Scientist: A tryptophan sits on one helix of the site on our target, a phosphatase from Legionellales.

The target sequence is: MKHYMHIANQIPKMEMKADAQAQAWARSARNVLIITNESIAETLTQANATAKRQNQPPLFCLPAGQHLTAKTLNDLIIKTYNNLSSQQSDKDNMTVSEIAWLGVMQQYACTKDGASAAKTKPQAMQHMQALLDF

The starting nanobody is: EVQLVESGGGTVQPGGSLRLSCEVSGTIFRIIFMGWDRQAPGKQRELVATIFDSGSKAYADSVKGRFAISRDKDKNTVYLEMNNLKPEDTAVYYCDVLYFDLVNEVPLRSWGQGTQVTVSS

In silico complex, binder last:
């Protein structure tokens, strides 16, 4: 998590520079985060699918028509990390996967009927999210 | 499947202490994480504390320095020591467990029925 948060915080700073090396670094750093988040998101999705195939309750419940994307997961990882106590939590020494599990389980908790308890984002917010390249 | 047995809730005065426990029993399983969520009346369920199989601990900022999570691996039991309790800590506290069922080779999640914690003068 320490390196993940460092990379995530540096990307917008390097993108604002007029330096070609800073711009190249930011592109490469974005690709690292995308690959990391796609891999974790697919693993979480497969874990949920495995539970469903065995007629077990899902581990988490996405709102209808939503998917766990690299962008959505990255935003959730950062939100989850920032909401943890820095003085008492081991959050800088935790894996990215541990924070992702915690965030997804909390954000997308299922109801007793196996449906999403999470609020559906407004249509305007969903459009804004799609326009913001990750 | 596993069974969750929660205990240790109750009513205390402000500044008081409580210790919650949650014992996990059942078939052959491996714990991935154990912890506690809470829900106050009219509020959303929130994370309180979690301990991972790695031993890593996560606490919500709202409980910093007042709560301590621990586990006994031999008993598959998680504890939450709550100190310096405040009226805003009044909620139903839920044991929350992610585990791997070693027989069916599937990850599963279970919650306790909840235990009431009330902090009032």
């Amino acid at each position: 998590m320490k390196h993940y948060m460092h990379i995530a915080n540096q990307i917008p700073k390097m993108e604002m520079k007029a330096d070609a090396q800073a711009q190249a670094w930011a592109r490469s750093a974005r690709n690292v985060l995308i690959i990391t988040n796609e891999s974790i998101a697919e693993t979480l999705t497969q874990a949920n699918a495995t539970a469903k195939r065995q007629n077990q309750p899902p581990l988490f419940c996405l709102p209808a028509g939503q998917h766990l994307t690299a962008k959505t997961l990255n935003d959730l990882i950062i939100k989850t990390y920032n909401n943890l106590s820095s003085q008492q939590s081991d959050k800088d020494n935790m894996t990215v996967s541990e924070i992702a599990w915690l965030g997804v389980m909390q954000q997308y908790a299922c109801t007793k009927d196996g449906a999403s308890a999470a609020k559906t984002k407004p249509q305007a917010m969903q459009h804004m999210q799609a326009l913001l390249d990750f | 499947e596993v069974q969750l047995v929660e205990s240790g809730g109750g009513t205390v005065q402000p500044g008081g202490s409580l210790r919650l426990s949650c014992e996990v029993s059942g078939t052959i399983f491996r714990i991935i994480f154990m912890g506690w969520d809470r829900q106050a009346p009219g509020k959303q369920r929130e994370l309180v504390a979690t301990i991972f199989d790695s031993g890593s601990k996560a606490y919500a900022d709202s409980v910093k320095g007042r709560f301590a999570i621990s586990r006994d691996k031999d008993k598959n039991t998680v504890y939450l020591e709550m100190n310096n309790l405040k009226p805003e800590d009044t909620a139903v506290y839920y044991c929350d467990v992610l585990y791997f069922d070693l027989v069916n080779e599937v990850p599963l999640r279970s919650w306790g029925q909840g235990t009431q914690v009330t902090v009032s003068s």

Colleague: Every structure and effect on binding here is computed, not measured. Numbering is sequential along each chain, with no antibody scheme. Substitutions are always in the nanobody, and each mutant is compared with the parent, the best design so far.

Scientist: What happens with F33→L in CDR1, T50→D in CDR2 and V106→Q in CDR3?

Colleague: Computed binding goes down sharply. In the parent, these positions touch target M105, L102 and the T50/A51/Q54 patch, respectively. The mutant cannot be placed reliably; an acid beside leucine is one possible cause.

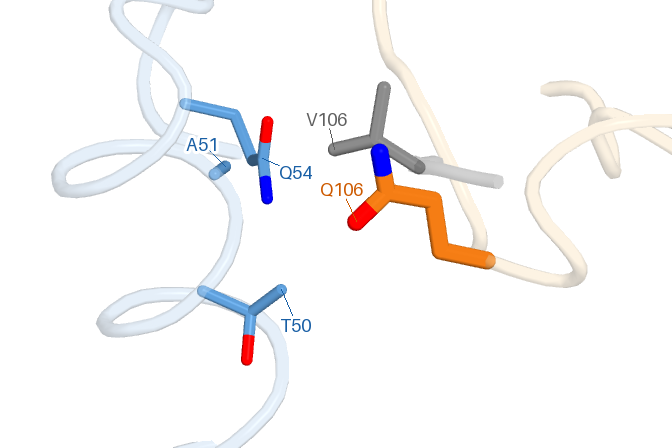
V106→Q near target T50, A51 and Q54, with the old side chain gray, the new one orange and target residues blue. Each close-up shows one of several predicted models, with close polar atoms joined by dashes; a bond that most other predictions lack is treated as absent in the text.

Scientist: And T50→Y with D53→S, both in CDR2?

Colleague: The pair is computed to be favorable and becomes the parent. Tyrosine keeps the contact with target L102, perhaps covering it better, and framework L47 gains target L84. Position 53 has no lasting contact either way, though it may still contribute.

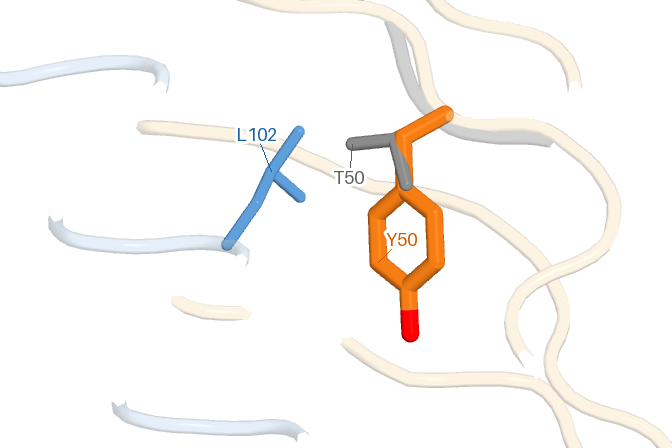
T50→Y beside target L102.

Scientist: What about F52→K in CDR2 with R109→L in CDR3?

Colleague: That is expected to hurt badly, and no dependable pose emerges. The parent's F52 lies against target M94, E98 and L102, a largely greasy surface probably unsuited to lysine. Its R109 hydrogen-bonds to the backbone of target L59 and M105, which leucine's side chain cannot do.

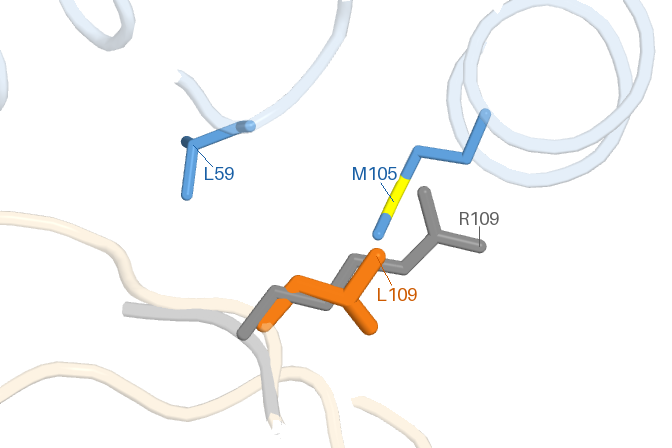
R109→L near target L59 and M105, with the mutant overlaid on the parent's pose.

Scientist: Suppose we combine K57→N in CDR2 with N104→V in CDR3?

Colleague: Computed binding goes down. Position 57 keeps its backbone bonds to target D90. Position 104 loses its hydrogen bond to target Q54, while binder V106 and P107 lose target A51 and A47, suggesting that CDR3 shifts.

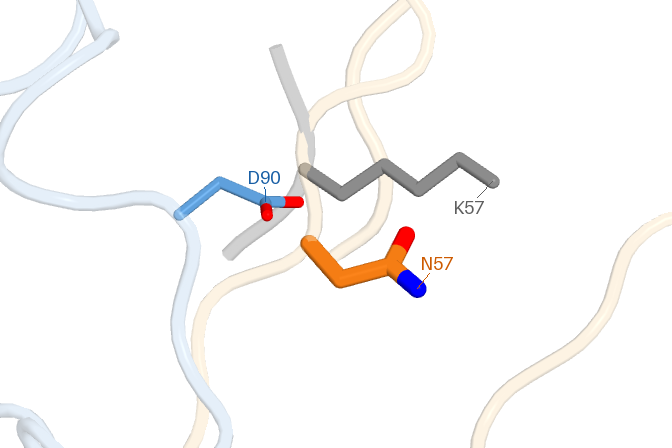
K57→N beside target D90.

Scientist: And K57→N paired with R109→L?

Colleague: This mutant is computed to be strongly unfavorable. The bonds to target D90 again survive. Leucine still rests on target M105, but arginine's hydrogen bonds disappear and binder P107 loses target A47, so the trouble may lie in CDR3.

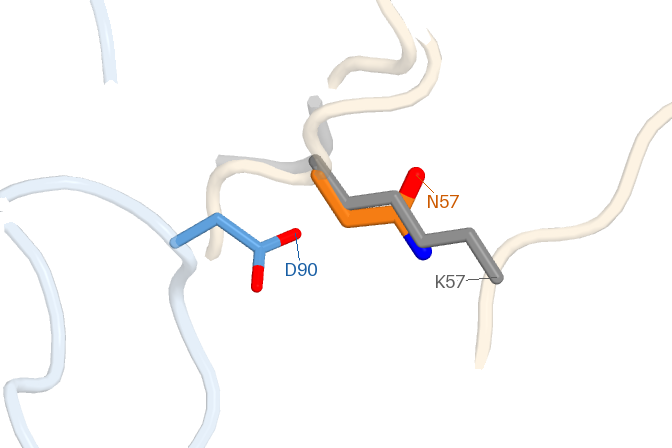
K57→N and target D90.

Scientist: How do N104→L and R109→I fare?

Colleague: They are expected to hurt. Both trade hydrogen bonds for packing, leucine on target Q56 and isoleucine on target L59 and M105. Binder F33 and R45 gain contacts, but apparently too little to offset binder L98, V106 and P107 losing target M105, A51 and A47.

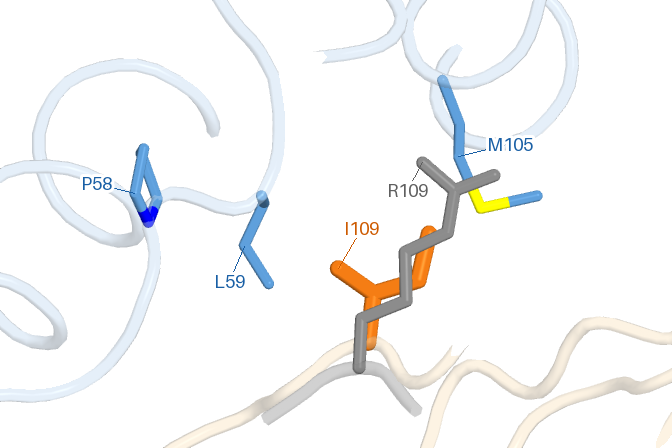
R109→I among target P58, L59 and M105.

Scientist: What of F33→L and R109→Y, with S56→T in CDR2?

Colleague: Computed binding goes far down. Leucine keeps target M105, threonine adds target D90, and tyrosine lies against target L59 and M105 without arginine's hydrogen bonds. Losses elsewhere may matter too: binder L47, S54 and L98 let go of target L84, E98 and M105.

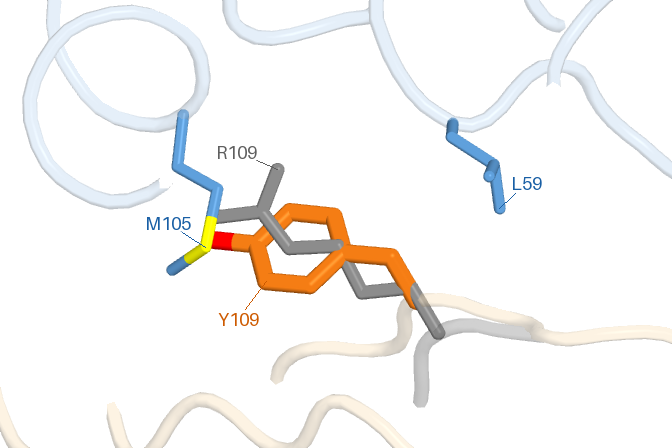
R109→Y beside target L59 and M105.

Scientist: And Y50→K with R109→I?

Colleague: They are computed to be very unfavorable, leaving the binding geometry uncertain. Plausibly, lysine is a poor replacement for a ring against target L102, and isoleucine again removes arginine's charge and hydrogen-bond donors.

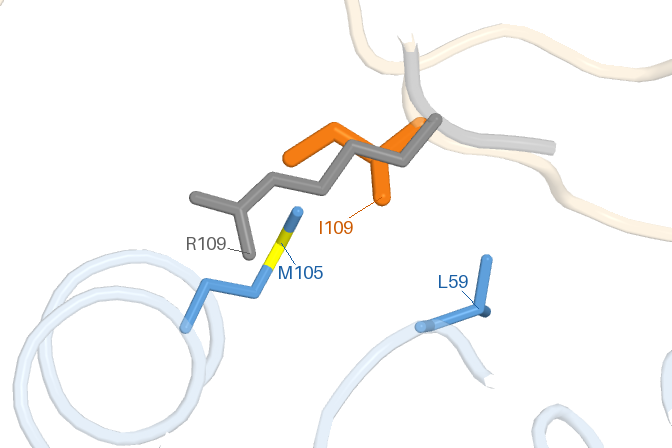
R109→I near target L59 and M105, superimposed on the parent's pose.

Scientist: Take Y50→G and F52→L, plus E105→G in CDR3.

Colleague: The three are expected to hurt greatly, and the mutant has no trustworthy placement. The parent's E105 only grazes the target, so I suspect the removal of both rings from target L102.

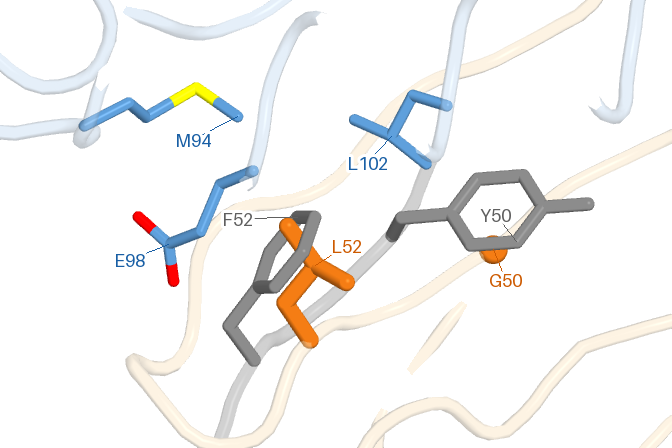
F52→L and Y50→G near target M94, E98 and L102.

Scientist: What do I28→D in CDR1 and P107→I in CDR3 do?

Colleague: Computed binding goes up, and both carry forward. Position 107 keeps target L59 and exchanges target A47 for the tryptophan, W101, whose broad ring may suit a branched hydrocarbon. Position 28 makes no persistent contact before or after, but the two effects cannot be separated.

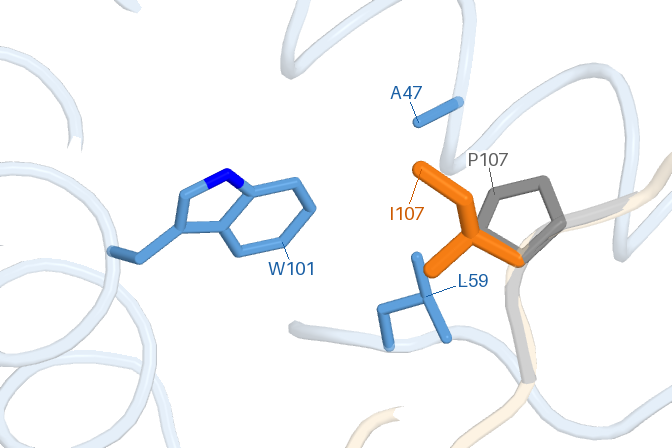
P107→I among target A47, L59 and W101.

Scientist: How about F52→Y and Y59→D in CDR2?

Colleague: That pair is computed to be highly unfavorable. The new tyrosine keeps its packing and adds a hydrogen bond to target E98's backbone. However, position 59 loses its backbone bonds to target S85 and S89 and its packing on Q88, probably the greater cost. Binder F33 and I107 also lose target W101.

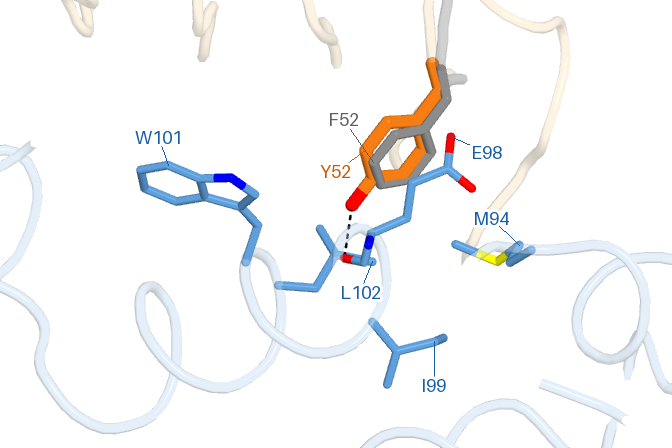
F52→Y with target M94, E98, I99, W101 and L102.

Scientist: And V106→S with R109→W?

Colleague: Computed binding goes down steeply, with no reliable pose to inspect. Serine may cover target T50, A51 and Q54 less well than valine, while tryptophan puts rigid, uncharged bulk where arginine reaches target L59's backbone.

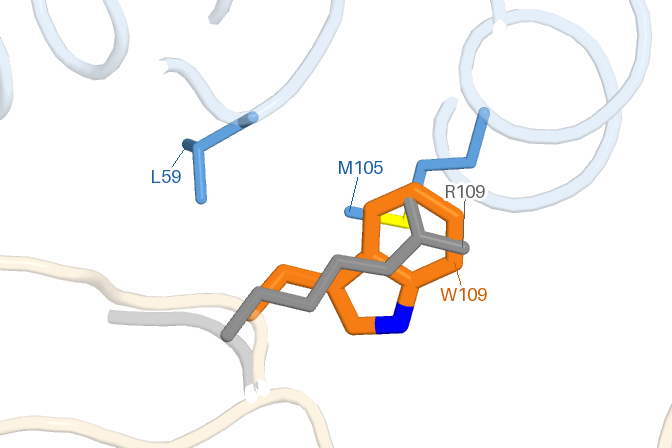
R109→W near target L59 and M105.

Scientist: What follows from F33→Y, Y59→F and R109→K?

Colleague: Together they are expected to help, and this mutant becomes the parent. Position 33 moves from target W101 and M105 to L102. Phenylalanine keeps the contacts with target S85, Q88 and S89, so the hydroxyl looks dispensable. Lysine only brushes target L59 and M105, so arginine's hydrogen bonding is apparently not essential. These contacts do not clearly explain the gain.

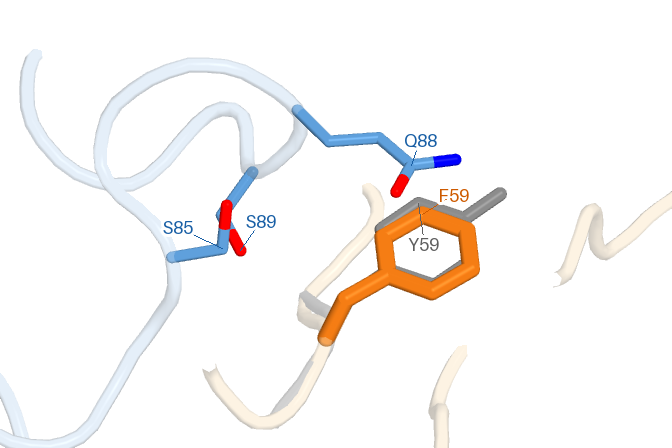
Y59→F beside target S85, Q88 and S89.

Scientist: Consider G55→Y in CDR2 with I107→L.

Colleague: They are computed to be much less favorable than the parent. Position 55 still skims target D90, and leucine still meets target L59 and W101. Binder A58 gains target M94, while Y33 loses target L102. That hardly explains so large a drop, though losing glycine could strain the loop.

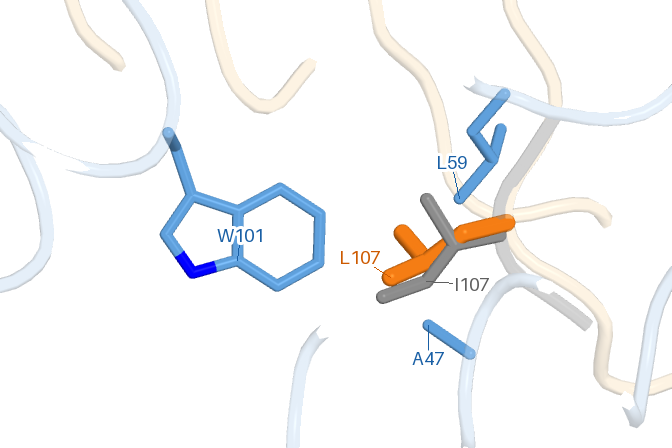
I107→L among target A47, L59 and W101.

Scientist: And Y33→D, with S54→N in CDR2?

Colleague: Those are expected to hurt severely, and no convincing pose appears. Aspartate replaces a ring on target L102 with a charge that target E98 might repel. Asparagine may also disturb serine's hydrogen bond to that glutamate.

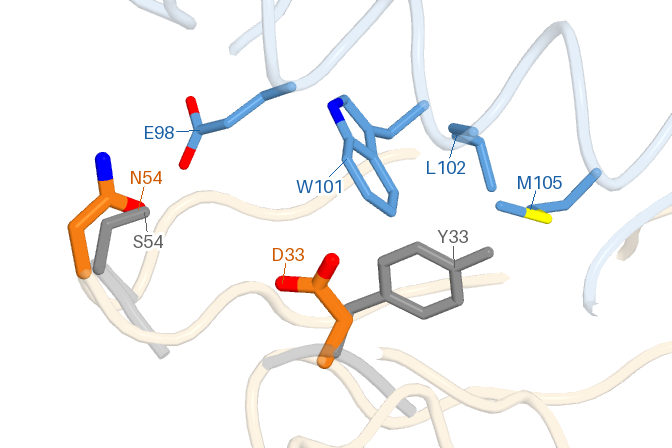
Y33→D and S54→N near target E98, W101, L102 and M105, overlaid on the parent's pose.

Scientist: What about F59→I with K109→R?

Colleague: Computed binding is essentially unchanged, so the parent stays. Isoleucine preserves the contacts with target S85, Q88 and S89, and arginine restores the bonds to target L59 and M105. Binder A58 and D61 gain contacts while Y33 loses target L102, so gains and losses may cancel.

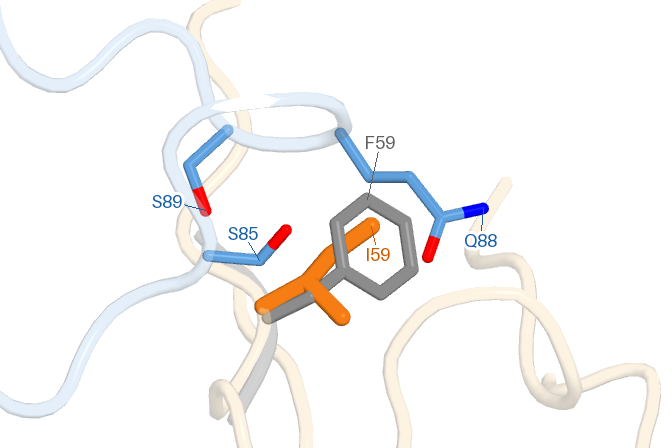
F59→I beside target S85, Q88 and S89.

Scientist: Which design comes out best overall?

Colleague: The one carrying I28→D, F33→Y, T50→Y, D53→S, Y59→F, P107→I and R109→K. Its predicted binding is far better than the starting nanobody's, and its interface is confidently modelled.

Its sequence is: EVQLVESGGGTVQPGGSLRLSCEVSGTDFRIIYMGWDRQAPGKQRELVAYIFSSGSKAFADSVKGRFAISRDKDKNTVYLEMNNLKPEDTAVYYCDVLYFDLVNEVILKSWGQGTQVTVSS

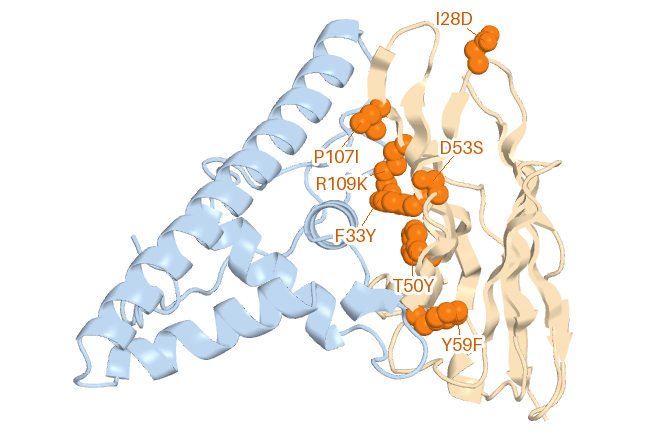
The final complex, with the target pale blue, the binder pale orange and side chains that differ from the start as orange spheres.

Scientist: So what does this target want from a binder?

Colleague: The predictions favor aromatic rings at binder positions 33, 50 and 52 around target L102, edged by hydrogen bonds from binder S54 to target E98 and from binder D37 and Y50 to target Q106. Binder positions 57 and 59 hold the target's S85 to D90 loop through backbone bonds, with an aromatic or isoleucine at 59.

In CDR3, they favor N104 and V106 against target Q54, and isoleucine at 107 against target L59 and W101. Position 109 seems to prefer arginine or lysine, since every mutant with an uncharged residue there fares worse.

They argue against charges at binder positions 33, 50, 52 and 59, polar residues at 106, and possibly bulk at 55. Because the substitutions always come in groups, each of these preferences remains an inference.